# Nanobody design against a Microbacteriaceae effector-binding domain

The target is an effector-binding domain-containing protein from Microbacteriaceae.

Target sequence: MPESAPVVELKPLPAVSLHEVVDTAPGFGPENIAPLIGPLYGRLVPALDQAGVPVRDPSTIYYTGDGSMLDADGTVQVHVGFPAEEGDAGGAFDTVQLEQVPLAATLVHLGTMDGIGDSWMALNAWVEQNGYRFAGACREVYLVSESESQEDWVTELQWPVERIG

Starting nanobody, numbered sequentially: EVQLQESGGGLVQAGGSLRLSCAASGSTFSNLILGWYRQAPGKQREVVAVINSGGNTEYVDSVKGRFTISRDNAKNTVYLQMNSLKPEDTAVYYCNVRLPIPSGYREWGKGTLVTVSS

Backbone model:
């Protein structure tokens, strides 16, 4: 038996509005993405404060690109956002809405971001073994992320899926 | 974790052909984005070709029309057919697998040398 199996949950995801900031990564992989995350939060939190908008947990990280699978031109956009509410003032950030997802496979990652790739692979293995395929863009929702050490962080991985067949 | 094994490299004369293979073990292959990269002496590693889970492909301009990437999910193997080889194609070729998530898992093979003589 492998180590204790992660618990995958199938559920819909509600639409969510985010105040966000964005930066471009030089390519795929955690080595290219991870260095952007701290600075993105470091831009967004002060911008929300300057606008008089409260920071509301949890934050979401998601990715967009120009559709290219080649990583030579830095086509990956890294989005970091906190929940937005109607009536919030604008500021040095954009406000976007992520659409409702009818069904997603989700998995809770515990601990530091160093291990998040293994958690994504565990989710992938479950999806393949259980007769689903990926059907949309992933999200990382940071349910607990207050400590600098990250040892007590709780991150929900969310991958839209559809049943095969 | 995925372990990758390349084969098919070697010495070939300009105009010739080679077929590279990369077999994966340790995980299922079907959702992964698969790719071939190369690194010539003194240069940075560059992407050559990628193929996604749906079979869609993309190529760097310098190899379009000459190279073809393909995958066989039943064998957990990705291939690179290289035709009309030029001396500028000389490099160590690496296979790569990754999830279609930028922050997600990716893994590299150990590389196979392709030398194209003029």
């Amino acid at each position: 038996m492998p180590e204790s199996a992660p618990v995958v949950e199938l559920k819909p995801l509600p639409a969510v509005s985010l105040h966000e900031v964005v930066d471009t990564a030089p390519g795929f992989g955690p080595e290219n993405i991870a260095p952007l995350i701290g600075p993105l939060y470091g831009r967004l939190v002060p911008a929300l404060d300057q606008a008089g908008v409260p920071v509301r947990d949890p934050s979401t990280i998601y990715y967009t690109g120009d559709g290219s699978m080649l990583d030579a031109d830095g086509t990956v956009q890294v989005h970091v956002g906190f929940p937005a509410e109607e009536g919030d003032a604008g500021g040095a950030f954009d406000t976007v809405q992520l659409e409702q997802v009818p069904l997603a496979a989700t998995l809770v990652h515990l601990g530091t971001m160093d291990g998040i790739g293994d958690s994504w692979m565990a989710l992938n293995a479950w999806v393949e073994q259980n007769g689903y395929r990926f059907a949309g863009a992933c999200r990382e929702v940071y349910l607990v992320s207050e400590s600098e050490s990250q040892e007590d962080w709780v991150t929900e991985l969310q991958w839209p899926v559809e049943r095969i067949g | 974790e995925v372990q990758l094994q390349e084969s098919g490299g070697g010495l070939v004369q300009a105009g010739g052909s080679l077929r590279l293979s990369c077999a994966a073990s340790g995980s299922t292959f079907s959702n992964l984005i698969l790719g071939w990269y190369r690194q010539a002496p003194g240069k940075q590693r560059e992407v050559v070709a990628v193929i996604n889970s749906g079979g869609n492909t993309e190529y760097v301009d310098s190899v379009k029309g000459r190279f073809t990437i393909s995958r066989d999910n039943a064998k957990n193997t990705v291939y690179l057919q290289m035709n009309s080889l030029k001396p500028e194609d000389t490099a160590v070729y690496y296979c790569n697998v990754r999830l279609p998530i930028p922050s997600g898992y990716r893994e590299w093979g150990k590389g196979t040398l392709v030398t194209v003589s003029s």

All structures and outcomes here are computed predictions, not laboratory measurements.

## 1. N31->H/L32->F

Q: Is N31->H/L32->F, in the binder's CDR1, predicted to harm or help the complex?

A: Harm it. Neither the starting design nor this bulkier mutant can be placed reliably on the target, so contacts cannot say why. The starting design remains the reference, the best so far.

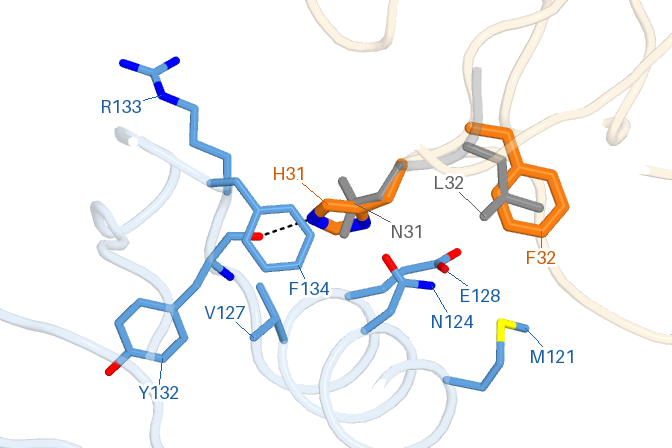
N31->H/L32->F near target E128, R133 and F134, with old side chains gray, new ones orange and target residues blue. In every panel, a dashed line is a polar contact in that particular model; only those that persist from model to model count as bonds in the text.

## 2. P102->I

Q: How does P102->I, in CDR3, stack up against the reference on predicted binding?

A: Behind it. Isoleucine lifts proline's restraint on the backbone, but with no dependable pose for either design, the cause is unclear.

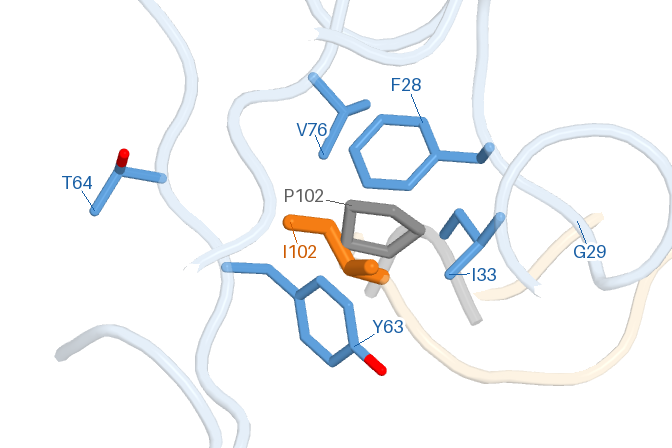
P102->I near target F28, G29 and Y63.

## 3. I101->D

Q: Is I101->D, in CDR3, predicted to strengthen or weaken binding?

A: Predicted to strengthen it greatly. A credible pose emerges, in which binder D101 hydrogen-bonds to target N124 and rests against target W120 and W159. Isoleucine's side chain cannot form that bond, so the short polar replacement may help position the loop. This mutant becomes the reference.

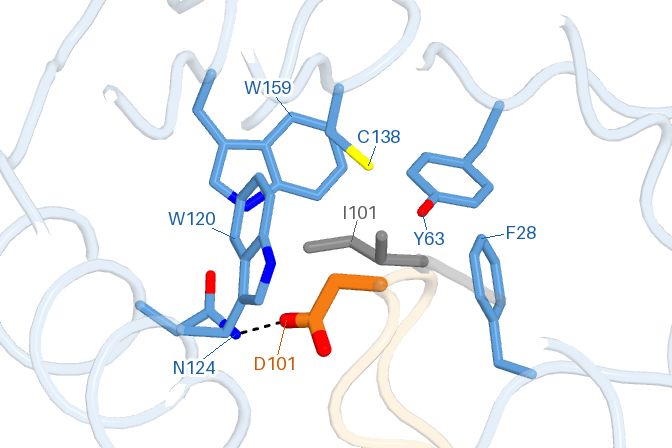
I101->D near target W120, N124 and W159.

## 4. T28->L/G54->D

Q: Should T28->L/G54->D go into the affinity-maturation round?

A: Yes; it is predicted to boost binding. In CDR1, T28 touches and hydrogen-bonds to target E128, whereas L28 lies against the target helix at N124 and A125. Binder position 54, in CDR2, has no consistent contact before or after. Leucine's nonpolar packing is a plausible cause, but neither mutation is tested alone. Both join the reference.

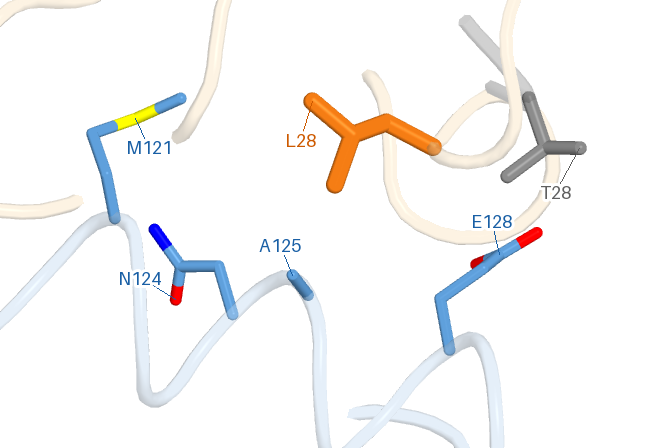
T28->L near target N124, A125 and E128.

## 5. S53->I

Q: For S53->I, in CDR2, which way does predicted binding move, if at all?

A: No clear change. Serine has no lasting contact, while isoleucine reaches target F134, and binder E58 gains a contact with target S68. The extra packing brings no evident benefit, so the reference keeps serine.

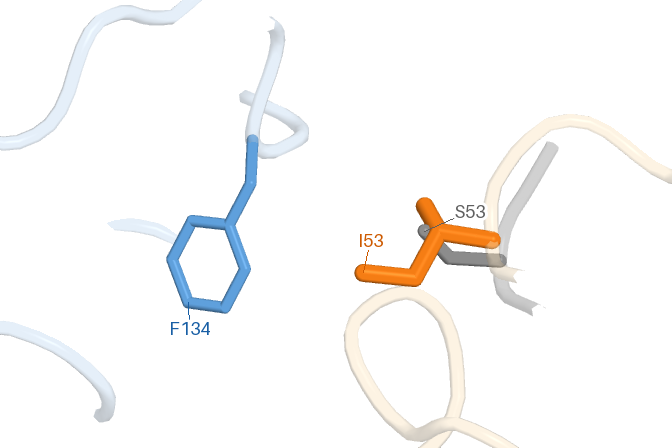
S53->I beside target F134.

## 6. N31->F/L99->F

Q: Is N31->F/L99->F expected to harm or help the complex?

A: Harm it severely, leaving no reliable pose. In the reference, binder N31 hydrogen-bonds to target E128 and the backbone of target Y132 and F134. Binder L99, in CDR3, sits against target M121, N124 and F134. Phenylalanine cannot reproduce asparagine's side-chain bonds and may crowd either site, though the two effects cannot be separated.

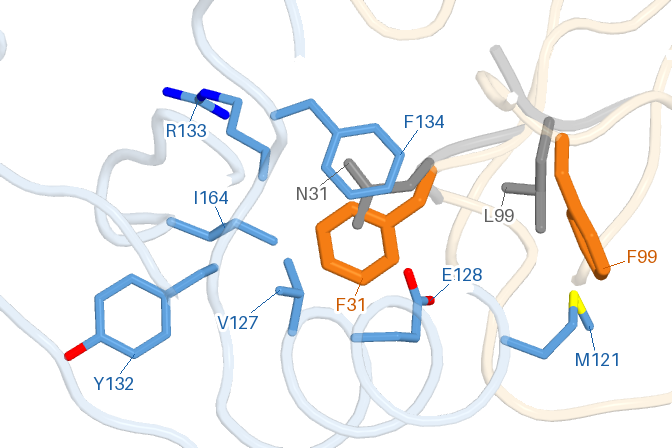
N31->F/L99->F overlaid on the earlier pose, near target M121, E128 and F134.

## 7. L99->I/D101->G

Q: How does L99->I/D101->G compare with the reference on predicted binding?

A: Far behind it. Binder I99 keeps target N124 but loses M121 and F134. Binder G101 lacks aspartate's bond to target N124 and only grazes target F28 and W159. Binder P100 and P102 gain hydrogen bonds, yet N31 loses those to the target backbone. Altered branching, a looser loop or both may unsettle the interface as far away as CDR1.

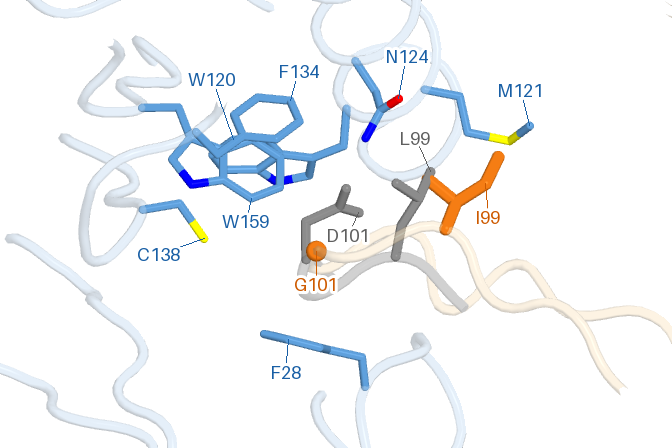
L99->I/D101->G near target M121, N124, F134 and W159.

## 8. S53->I/S103->T

Q: Is S53->I/S103->T predicted to strengthen or weaken binding?

A: Predicted to strengthen it. Binder I53 now meets target R133 and F134. In CDR3, T103 keeps serine's contacts with target G117 and M121 and adds W120, which binder D101 stops touching. Binder P102 gains a backbone hydrogen bond with target G29.

Since S53->I alone is neutral, S103->T appears to make the difference, by itself or together with I53. Its extra methyl group may fit the target helix more snugly. Both mutations enter the reference.

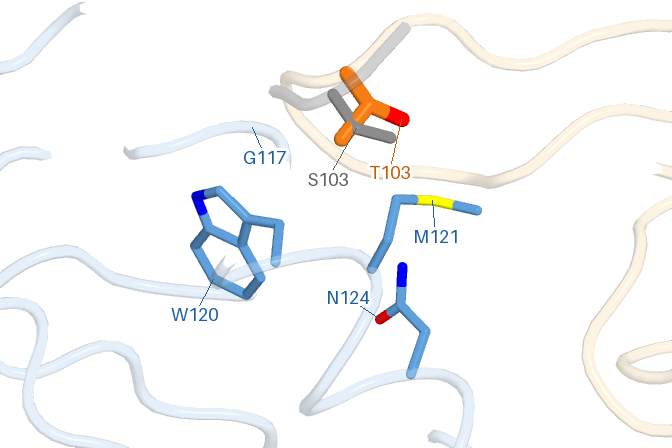
S103->T near target G117, W120 and M121.

## 9. N31->D

Q: Should N31->D go into the affinity-maturation round?

A: No; it is predicted to undermine binding badly. Binder D31 keeps its contacts with target F134 but loses the hydrogen bonds to target E128 and Y132 and the packing against R133. Neighbouring binder S30 also loses its backbone bond to E128. Aspartate matches asparagine in size, so the likely trouble is chemical: a hydrogen-bond donor becomes a negative charge near a target glutamate.

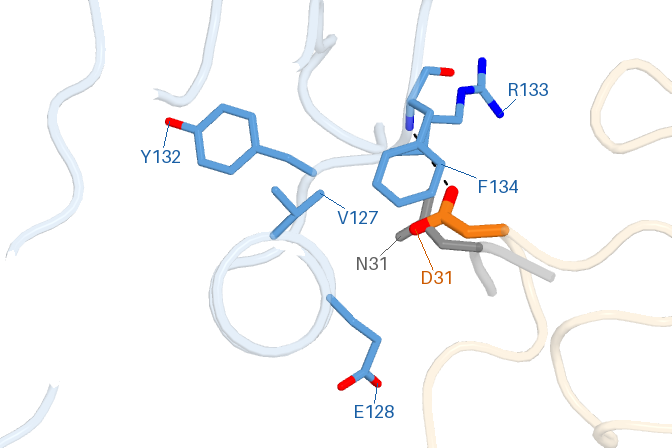
N31->D near target E128, Y132, R133 and F134.

## 10. T103->D/G104->S

Q: For T103->D/G104->S, what is the direction of any change in predicted binding?

A: Sharply downward, and the pose shifts. Binder D103 leaves the target's G117, W120 and M121 for P30, I33 and Y63, hydrogen-bonding to that tyrosine but approaching the like charge of target E140. Binder S104 lies against target W120, whereas glycine only brushes target F28 and G29. Binder N31 loses its bonds to target E128. Charge repulsion and the loss of glycine's flexibility could each contribute.

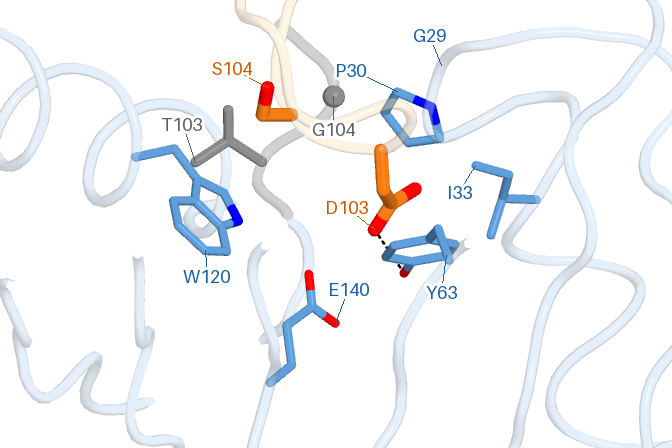
T103->D/G104->S near target Y63, W120 and E140, with the old binder overlaid on the new pose.

## 11. E58->V

Q: Is E58->V, in CDR2, predicted to be harmful or helpful?

A: Neither; roughly neutral. Valine gives up glutamate's hydrogen bond to the backbone of target M69 but still touches target L70. That suggests the bond is dispensable while the packing on this target loop remains. The reference keeps E58.

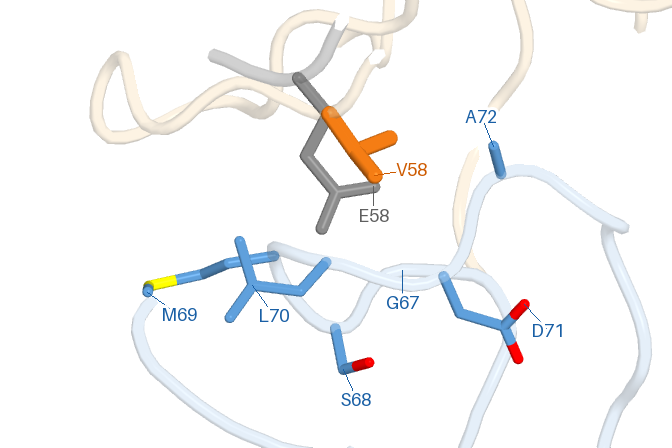
E58->V near target M69 and L70.

## 12. P102->E/T103->I

Q: How does P102->E/T103->I stack up against the reference on modelled binding?

A: Far behind it, with no trustworthy pose. In the reference, binder P102 nestles against target Y63 and W120 and bonds backbone to backbone with target G29, while T103 fits the target helix. Glutamate replaces a rigid ring with a flexible charge, and isoleucine trades a hydroxyl for bulk. Either could be responsible.

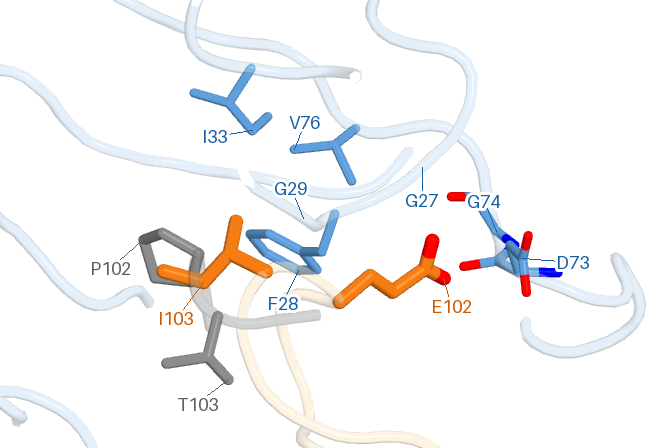
P102->E/T103->I overlaid on the earlier pose, near target F28, G29 and D73.

## 13. D101->E/P102->L

Q: Is D101->E/P102->L predicted to strengthen or weaken binding?

A: Predicted to weaken it greatly, and the nanobody's placement becomes uncertain. The longer acid may miss binder D101's bond to target N124. Leucine stays nonpolar but lacks the ring that may shape CDR3 against target Y63 and W120. The pair does not reveal which matters more.

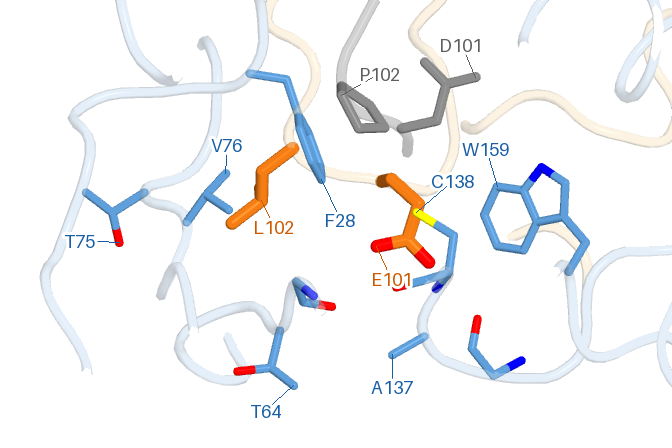
D101->E/P102->L overlaid on the earlier pose, near target Y63, C138 and W159.

## 14. P102->N

Q: Should P102->N go into the affinity-maturation round?

A: No; predicted binding falls steeply, and no convincing pose remains. Here replacing proline is enough on its own. Every substitute tried at binder position 102, whether polar or nonpolar, alone or paired, fares worse. Proline's backbone restraint therefore probably matters alongside its packing against the target's aromatic rings.

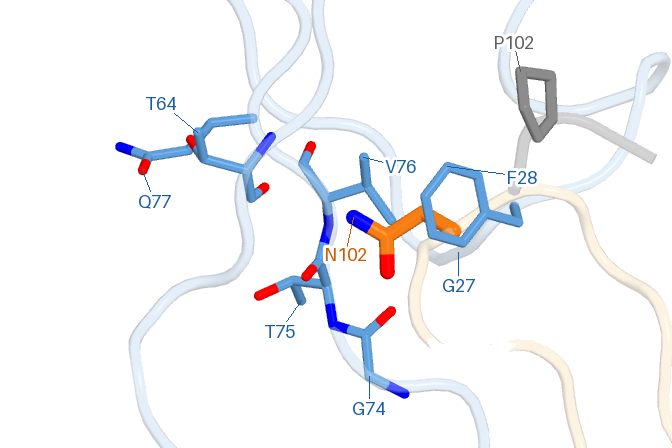
P102->N overlaid on the earlier pose, near target F28, T64 and V76.

## 15. N56->D/D101->E

Q: For N56->D/D101->E, which way does predicted binding move, if at all?

A: Downward, by a wide margin. Binder position 56, in CDR2, only skims target M69 in either form. Binder E101 exchanges the target N124 bond and W159 contact for packing against target W120 and C138, close to negatively charged E140. Binder N31 also loses a bond to target E128. An acid one carbon too long is the likelier explanation, although it is not tested alone.

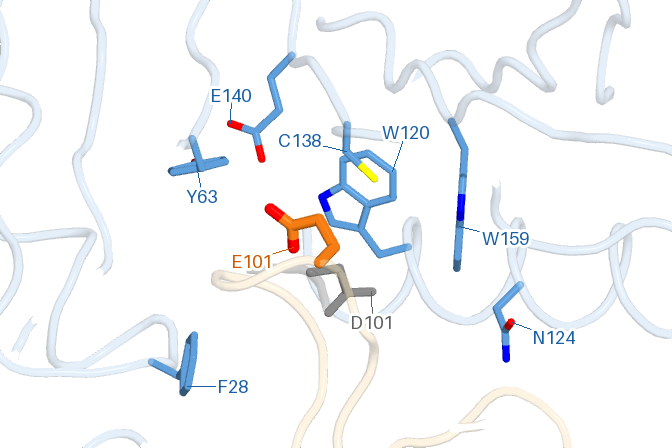
D101->E near target W120, N124, C138 and E140.

## What the target wants from a binder

The best design is mutant 8, carrying T28->L/S53->I/G54->D/I101->D/S103->T. It has a confidently modelled interface and is predicted to bind far better than the start.

Final sequence: EVQLQESGGGLVQAGGSLRLSCAASGSLFSNLILGWYRQAPGKQREVVAVINIDGNTEYVDSVKGRFTISRDNAKNTVYLQMNSLKPEDTAVYYCNVRLPDPTGYREWGKGTLVTVSS

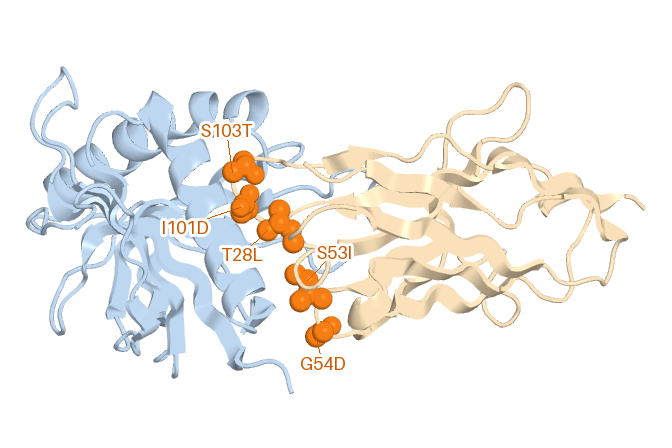
The final complex, with the target pale blue, the binder pale orange and side chains that differ from the start as orange spheres.

The predictions favor a closely fitted CDR3. That means leucine at 99 against target M121 and F134, a short aspartate at 101 bonding to target N124, proline at 102 against target Y63 and W120, and a small, uncharged threonine at 103 on the target helix. In CDR1, they favor asparagine at 31, whose neutral amide can bond to target E128 and the nearby strand backbone.

Leucine at binder position 28 and isoleucine at 53 add packing, though neither shows a benefit in isolation, and position 58 accepts glutamate or valine. The predictions argue against replacing binder N31 or P102. Less directly, through paired mutations, they also disfavor reshaping L99, shortening or lengthening D101, and bringing an acid near target E140.